Nanobody mutations against a Pseudomonas DUF2513 domain-containing protein

Target sequence: MQRRKELALRILVLIEDMDRGSGVDERNVSNNIGGSPAAFEVDIHYHLGLLASGGFLRVEMQPSTSVSIYHMTWAGHDLLDKLVKEVQ

Starting nanobody (VHH) sequence: EVQLVESGGGVVQPGGSLRLSCAASGFAVSKNSLYWYRQAAGIERELIARISASGYIRYVDSVKGRFTISRDNSENTMYLQMNSLRAEDTGLYYCAKLPDYVVPSPDFLIWGQGTLVTVSS

Predicted starting complex, target first:
């Protein structure tokens, strides 16, 4: 699978918009990313993993549901700002 | 169809003010992240301000305290209030929207046509 900057930006924007202090679960990312989310759910999951492993998101697993919850990090905000600045 | 139409540009003296409008169609401004960029002759577009769907606002340092981004959901319009204008603020001002993600969708942003701001002494 291939790294896509536009999908990374879209995920970061969603998490910035939706996180009110409790994080954003993966289902809400998939449901709110727009377009046809079922067609690219694997690609979204791949990018969530890339962003988390890079320190741009912090992930926790909710024990009751086994759902991953994502939190924006300082570095994640910096990456979002960098990506929107690099848009031409 | 998604469209963004900028207006409100003009000629103003240094220290003056302008209010730019970005009229949206095909989507709701209240549900989208929106951006203002500007472009002076001969240089790349520069992000100047953004507002998220939830109302989170960021400015670049060069405009902080002078520019204010806002939106009016009933008119489906985003605004940029520009105060204390300087010669270096001269350029084409664009609003932009993050596109809905559809497969395949390689585009980063959807752009308006731009409105010209000239700050002349």
């Amino acid at each position: 699978m291939q790294r896509r900057k536009e999908l990374a930006l879209r995920i970061l924007v969603l998490i910035e918009d939706m996180d009110r202090g409790s994080g954003v679960d993966e289902r809400n990312v998939s449901n709110n990313i727009g377009g046809s989310p079922a067609a690219f759910e694997v690609d979204i999951h791949y990018h969530l993993g890339l962003l988390a492993s890079g320190g741009f998101l912090r992930v926790e697993m909710q024990p009751s549901t086994s759902v991953s919850i994502y939190h924006m990090t300082w570095a994640g905000h910096d990456l979002l700002d960098k990506l929107v600045k690099e848009v031409q | 169809e998604v469209q963004l139409v900028e207006s409100g540009g003009g000629v103003v003296q240094p220290g003056g003010s302008l209010r730019l409008s970005c009229a949206a169609s095909g989507f709701a401004v209240s549900k989208n992240s929106l951006y203002w960029y500007r472009q002076a002759a001969g240089i790349e577009r520069e992000l100047i301000a953004r507002i998220s769907a939830s109302g989170y606002i960021r400015y670049v340092d060069s405009v902080k305290g002078r520019f204010t981004i806002s939106r009016d959901n009933s008119e489906n319009t985003m605004y940029l209030q520009m105060n204390s204008l300087r010669a270096e603020d001269t350029g084409l001002y664009y609003c932009a929207k993050l596109p809905d993600y559809v497969v395949p969708s390689p585009d980063f942003l959807i752009w308006g046509q731009g409105t010209l701001v000239t700050v002349s002494s």

The site on this DUF2513 protein is mostly helical. The starting binder's CDR2 faces an acidic patch of target E16, D17 and D81. Its CDR3 covers the target's N-terminal stretch from R4 to V13 and reaches F40 and V87, while its framework lies against target V84, V87 and Q88. Numbering is sequential along each chain and follows no antibody scheme. All structures and binding outcomes here are predicted, not measured.

Trial 1. S52->A removes a CDR2 hydroxyl that hydrogen-bonds to target D17. Predicted affinity decreases sharply relative to the starting design, which remains the running best. The variant has no reliable pose, but the result suggests that this design depends on a polar partner for target D17.

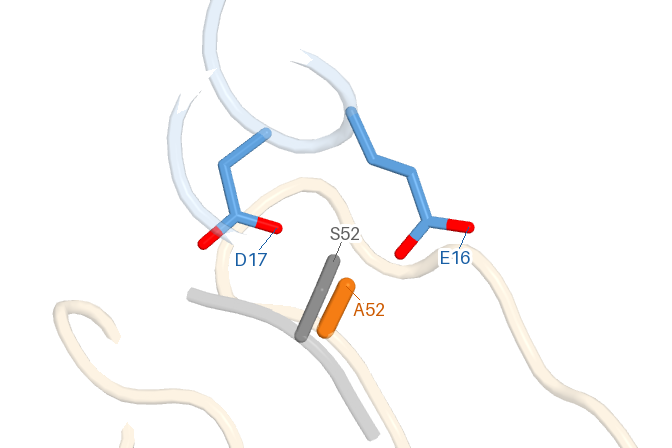
S52->A near target E16 and D17, with the old side chain gray, the new one orange and target residues blue. Dashes in these pictures mark polar contacts in a single prediction; only those that persist from model to model count as bonds in the text.

Trial 2. F108->Y adds a hydroxyl to a CDR3 ring that rests against target K5, E6 and V87. The variant is predicted to bind more weakly and is dropped. Its placement is uncertain, though the hydroxyl may crowd the site or be costly to bury.

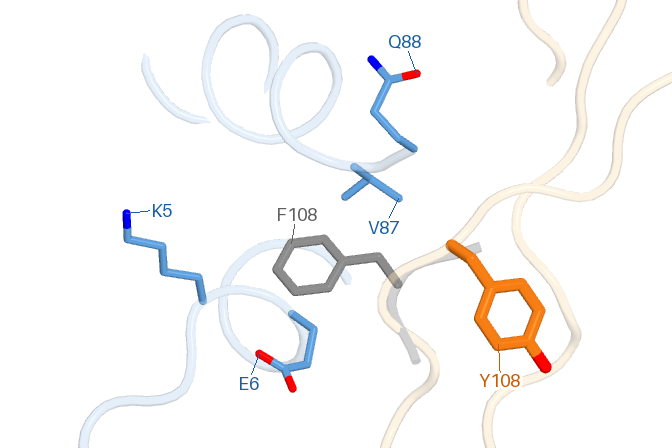
F108->Y beside target K5, E6, V87 and Q88.

Trial 3. P106->N replaces a CDR3 proline that has no lasting contact with the target. The modelled interaction is essentially unchanged, so proline stays. The asparagine also fails to engage. New contacts elsewhere, from binder Y37, D100 and F108 to target V87, R10 and L9 respectively, bring no net benefit.

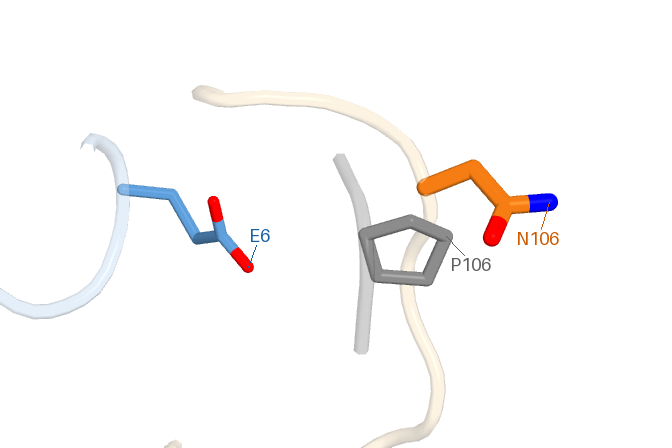
P106->N shown with target E6.

Trial 4. S54->K puts a long, positive side chain in CDR2, where serine sits against target D17. Predicted affinity decreases, and serine is retained. No dependable pose emerges. Although the charge seems suited to an acidic patch, lysine may be too long for this turn.

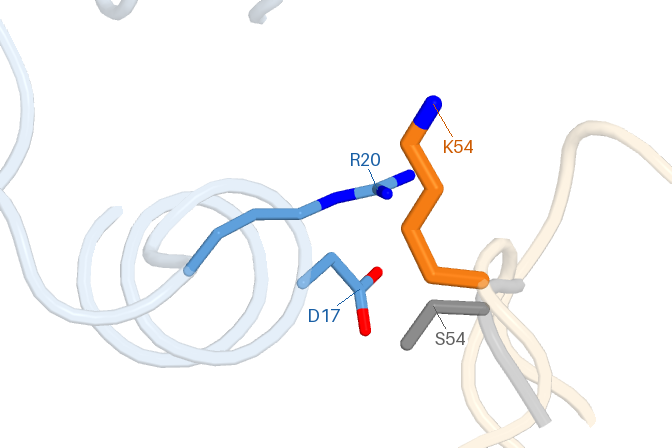
S54->K near target D17 and R20.

Trial 5. R50->F exchanges the CDR2 arginine that forms salt bridges with target E16 and D81 for an aromatic ring. The modelled interaction gets much weaker, and the mutation is discarded. The binder cannot be placed with confidence, probably because a nonpolar ring leaves those carboxylates without their shared countercharge.

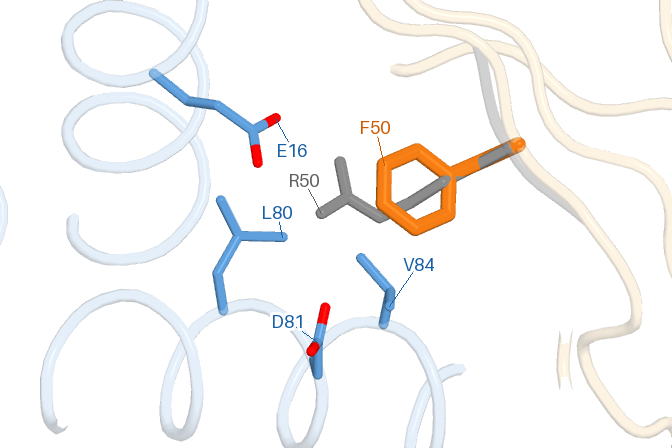
R50->F overlaid on the earlier design's pose, with target E16, L80, D81 and V84.

Trial 6. L98->N/Y101->F/F108->Y alters much of the CDR3 contact surface. L98 lies against target L9, R10 and V13; Y101 hydrogen-bonds to target R4 and touches L7 and F40; F108 meets target K5, E6 and V87. This combination is predicted to bind far more weakly and is set aside. It yields no trustworthy pose. Losing the leucine's nonpolar packing is a plausible cause, but F108->Y is already unfavorable alone, and the other effects cannot be separated.

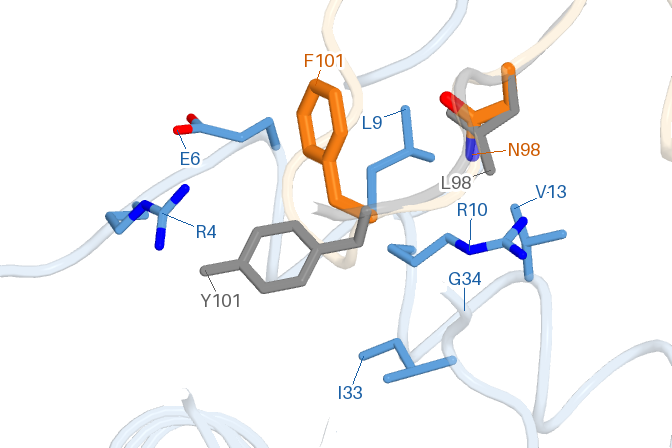
Y101->F and L98->N overlaid on the earlier design's pose, with target R4, E6, L9, R10, V13, I33 and G34.

Trial 7. S105->N enlarges a CDR3 residue that only grazes target R4 and E6. Predicted affinity holds about level, and the running best is unchanged. N105 makes no persistent contact. Binder Y101, V102 and F108 gain packing with target G35, F40 and L9 respectively, while binder S54 loses its packing with target D17. Position 105 appears peripheral in this design.

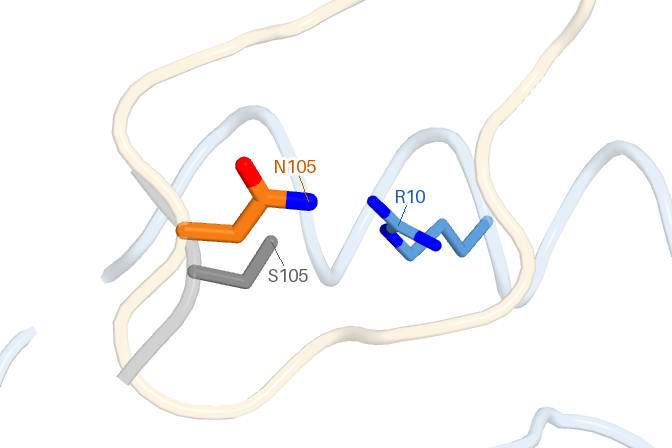
S105->N shown with target R10.

Trial 8. Y56->N swaps a CDR2 ring lying against target E16 for a short amide. The modelled interaction gets weaker, so tyrosine stays. N56 hardly reaches target E16, and binder W111 loses contact with target V87. The ring probably supplies reach and surface area that asparagine lacks.

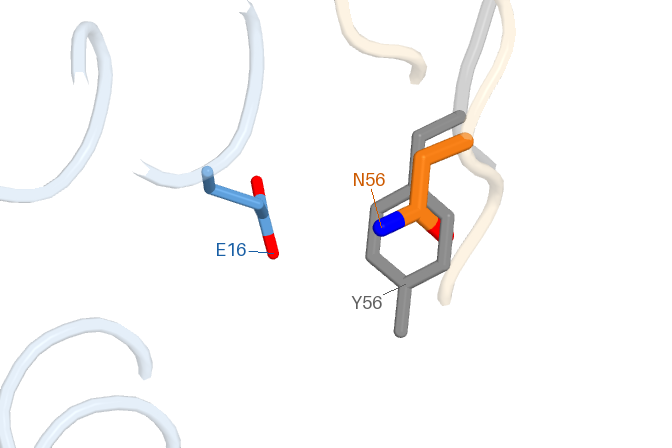
Y56->N beside target E16.

Trial 9. L98->Y/V103->Y/L109->M adds bulk to CDR3. L98 contacts target L9, R10 and V13, V103 has no stable partner, and L109 touches target V87. Predicted affinity decreases steeply, and none of these mutations is kept. The bound arrangement is uncertain. Tyrosine may not fit the leucine's place against the helix at position 98, but either other change could contribute.

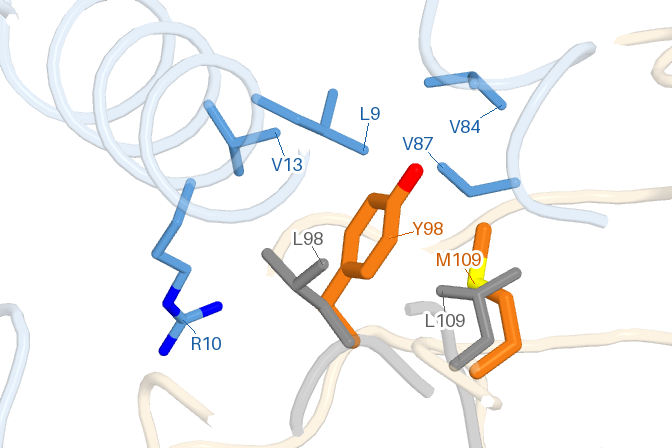
L98->Y and L109->M with target L9, R10, V13, V84 and V87.

Trial 10. Y101->E/F108->L/L109->F introduces a charge and redistributes the rings in CDR3. Beforehand, Y101 hydrogen-bonds to target R4 and lies against R4, L7 and F40; F108 touches target K5, E6 and V87; L109 also meets V87. The variant is predicted to bind more tightly and becomes the running best. E101 makes a backbone hydrogen bond to target R10 and touches G35, F109 covers target L9 and V87, and L108 has no consistent contact. Binder Y37 and V102 gain packing with target V87 and F40 respectively, while binder S54 eases away from target D17. A ring may fit better at 109, and glutamate may suit the nearby target arginines, but no single mutation can be credited.

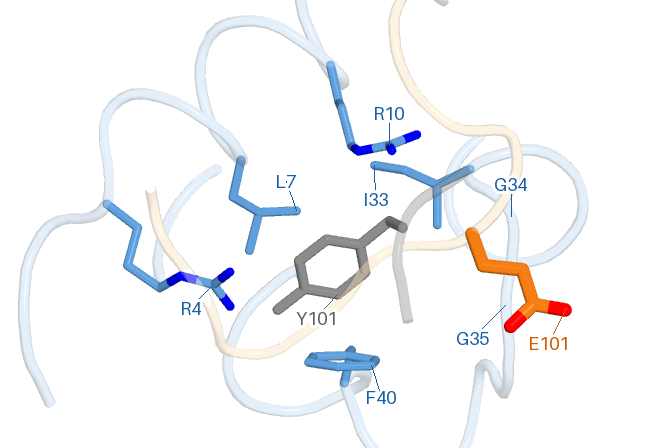
Y101->E among target R4, L7, R10, I33, G34, G35 and F40.

Trial 11. S54->N changes a CDR2 serine that now only brushes target E16 and D17. Predicted affinity is about the same, and serine remains. N54 hydrogen-bonds to the backbone of both residues and rests against D17, but binder R58 loses its salt bridge to target D81. The gains and the loss may cancel.

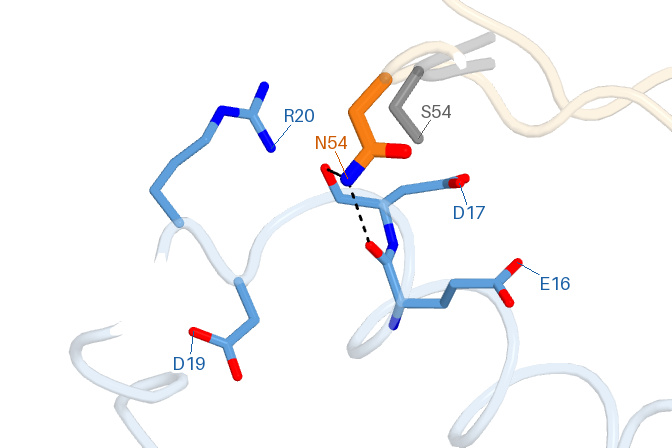
S54->N near target E16, D17, D19 and R20.

Trial 12. A53->H enlarges a CDR2 alanine that touches target D17 and hydrogen-bonds to it through the binder backbone. The variant is predicted to bind more weakly and is not kept. H53 still touches D17, but a side-chain hydrogen bond replaces the backbone one. A small residue may let the loop's backbone approach the carboxylate more favorably.

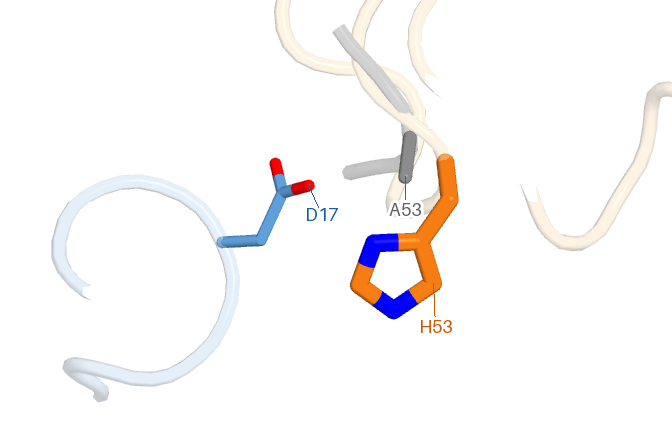
A53->H beside target D17.

Trial 13. R58->G removes a CDR2 side chain that forms a salt bridge with target D81. The modelled interaction stays about as strong, and the running best keeps arginine. G58 makes no regular contact. Binder S52 and S54 gain contacts with target E16, and hydrogen bonding to target Q88 passes from binder R45 to E44. This bridge seems dispensable, perhaps because binder R50 also pairs with target D81.

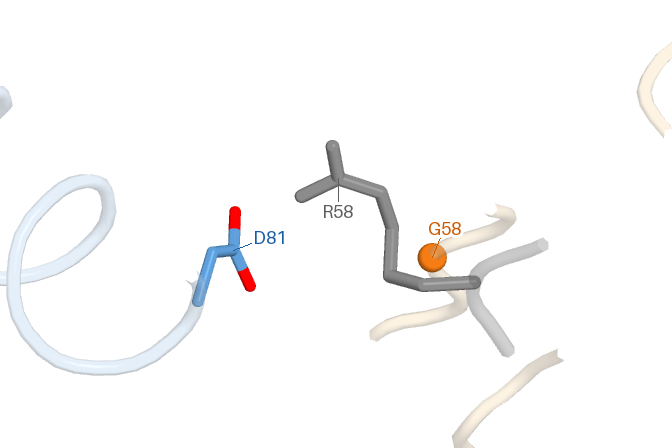
R58->G shown with target D81.

Trial 14. V102->L lengthens a CDR3 side chain nestled against target L7, R10 and F40. There is no appreciable change in predicted affinity, so valine stays. Leucine touches the same residues, while binder E101 loses contact with target G35. Extra nonpolar bulk apparently adds little here.

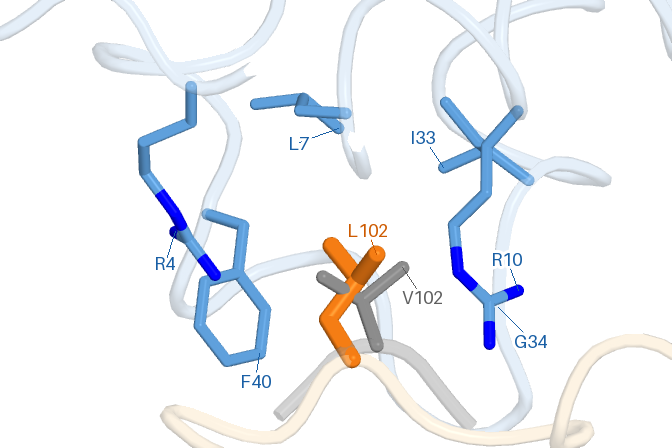
V102->L among target R4, L7, R10, I33, G34 and F40.

Trial 15. V102->P replaces the same valine, against target L7, R10 and F40, with a residue that constrains the backbone. Predicted affinity increases, and the proline is carried forward. P102 makes a backbone hydrogen bond to target R4 and contacts R10, G34 and F40. Binder L98 and P104 gain packing with target L9 and R4 respectively. Since leucine makes no difference, the benefit probably comes from loop shape, with proline presenting its carbonyl to the arginine.

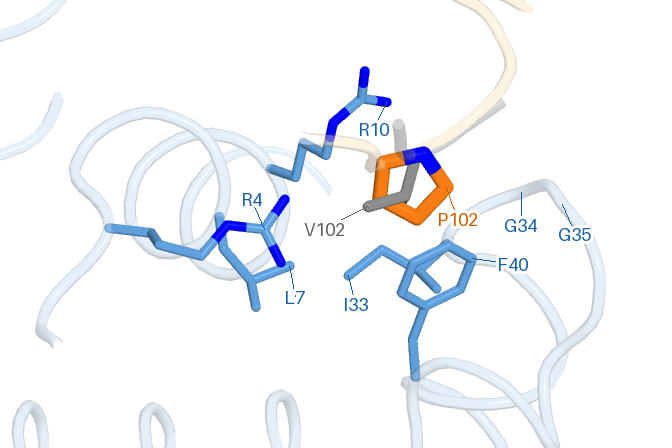
V102->P among target R4, L7, R10, I33, G34, G35 and F40.

Trial 16. P99->G frees a CDR3 position whose backbone hydrogen-bonds to target R10. The modelled interaction gets stronger, and the mutation joins the running best. G99 keeps that bond. Binder S33 in CDR1 now hydrogen-bonds to target D17 through both backbone and side chain, while binder S52 and S54 lose their bonds to it. Binder R45 trades its hydrogen bond to target Q88 for packing. The local contact does not explain the gain, though added flexibility may let the binder settle differently.

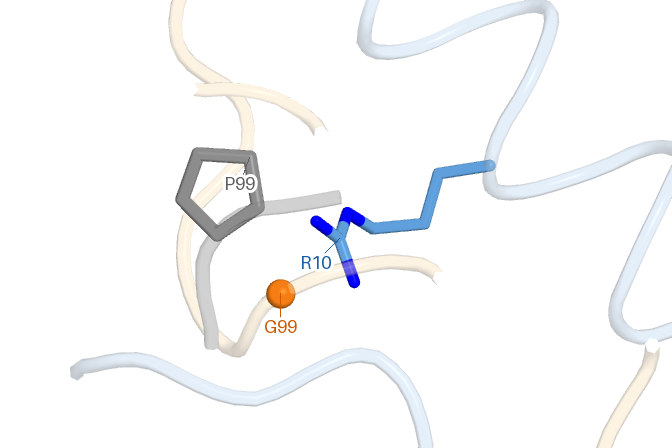
P99->G beside target R10.

The best design overall carries P99->G/Y101->E/V102->P/F108->L/L109->F. It is predicted to bind far more tightly than the start, and its interface is modelled with confidence.

Final sequence: EVQLVESGGGVVQPGGSLRLSCAASGFAVSKNSLYWYRQAAGIERELIARISASGYIRYVDSVKGRFTISRDNSENTMYLQMNSLRAEDTGLYYCAKLGDEPVPSPDLFIWGQGTLVTVSS

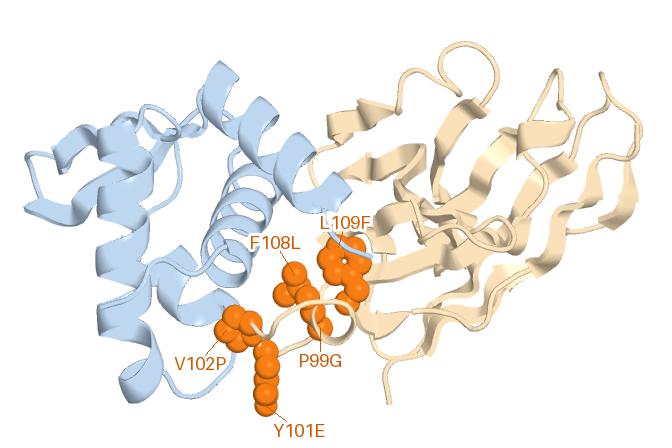
The final complex, with the target pale blue, the binder pale orange and side chains that differ from the start as orange spheres.

At the target's acidic patch, the predictions favor a binder with arginine at 50 to bridge target E16 and D81, an aromatic ring at 56 and a small residue at 53. Target D17 appears to need hydrogen-bond donors, supplied by binder S52 at the start and by S33 and the A53 backbone in the final design. The arginine at binder position 58 matters less.

In CDR3, the predictions favor glycine at 99 and proline at 102, in a loop whose backbone bonds to target R10 and R4. Binder E101, L108 and F109 are supported only as a set. Leucine at 98 appears worth keeping against target R10 and V13, although it is changed only in combinations. Binder Y35, Y37, L47, F109 and W111 give target V84 and V87 a largely nonpolar cover, with only position 109 among them varied.

The predictions disfavor phenylalanine at 50, alanine at 52, histidine at 53, lysine at 54, asparagine at 56 and tyrosine at 108. Asparagine at 54, 105 or 106 and leucine at 102 are tolerated without gain, even where new contacts appear.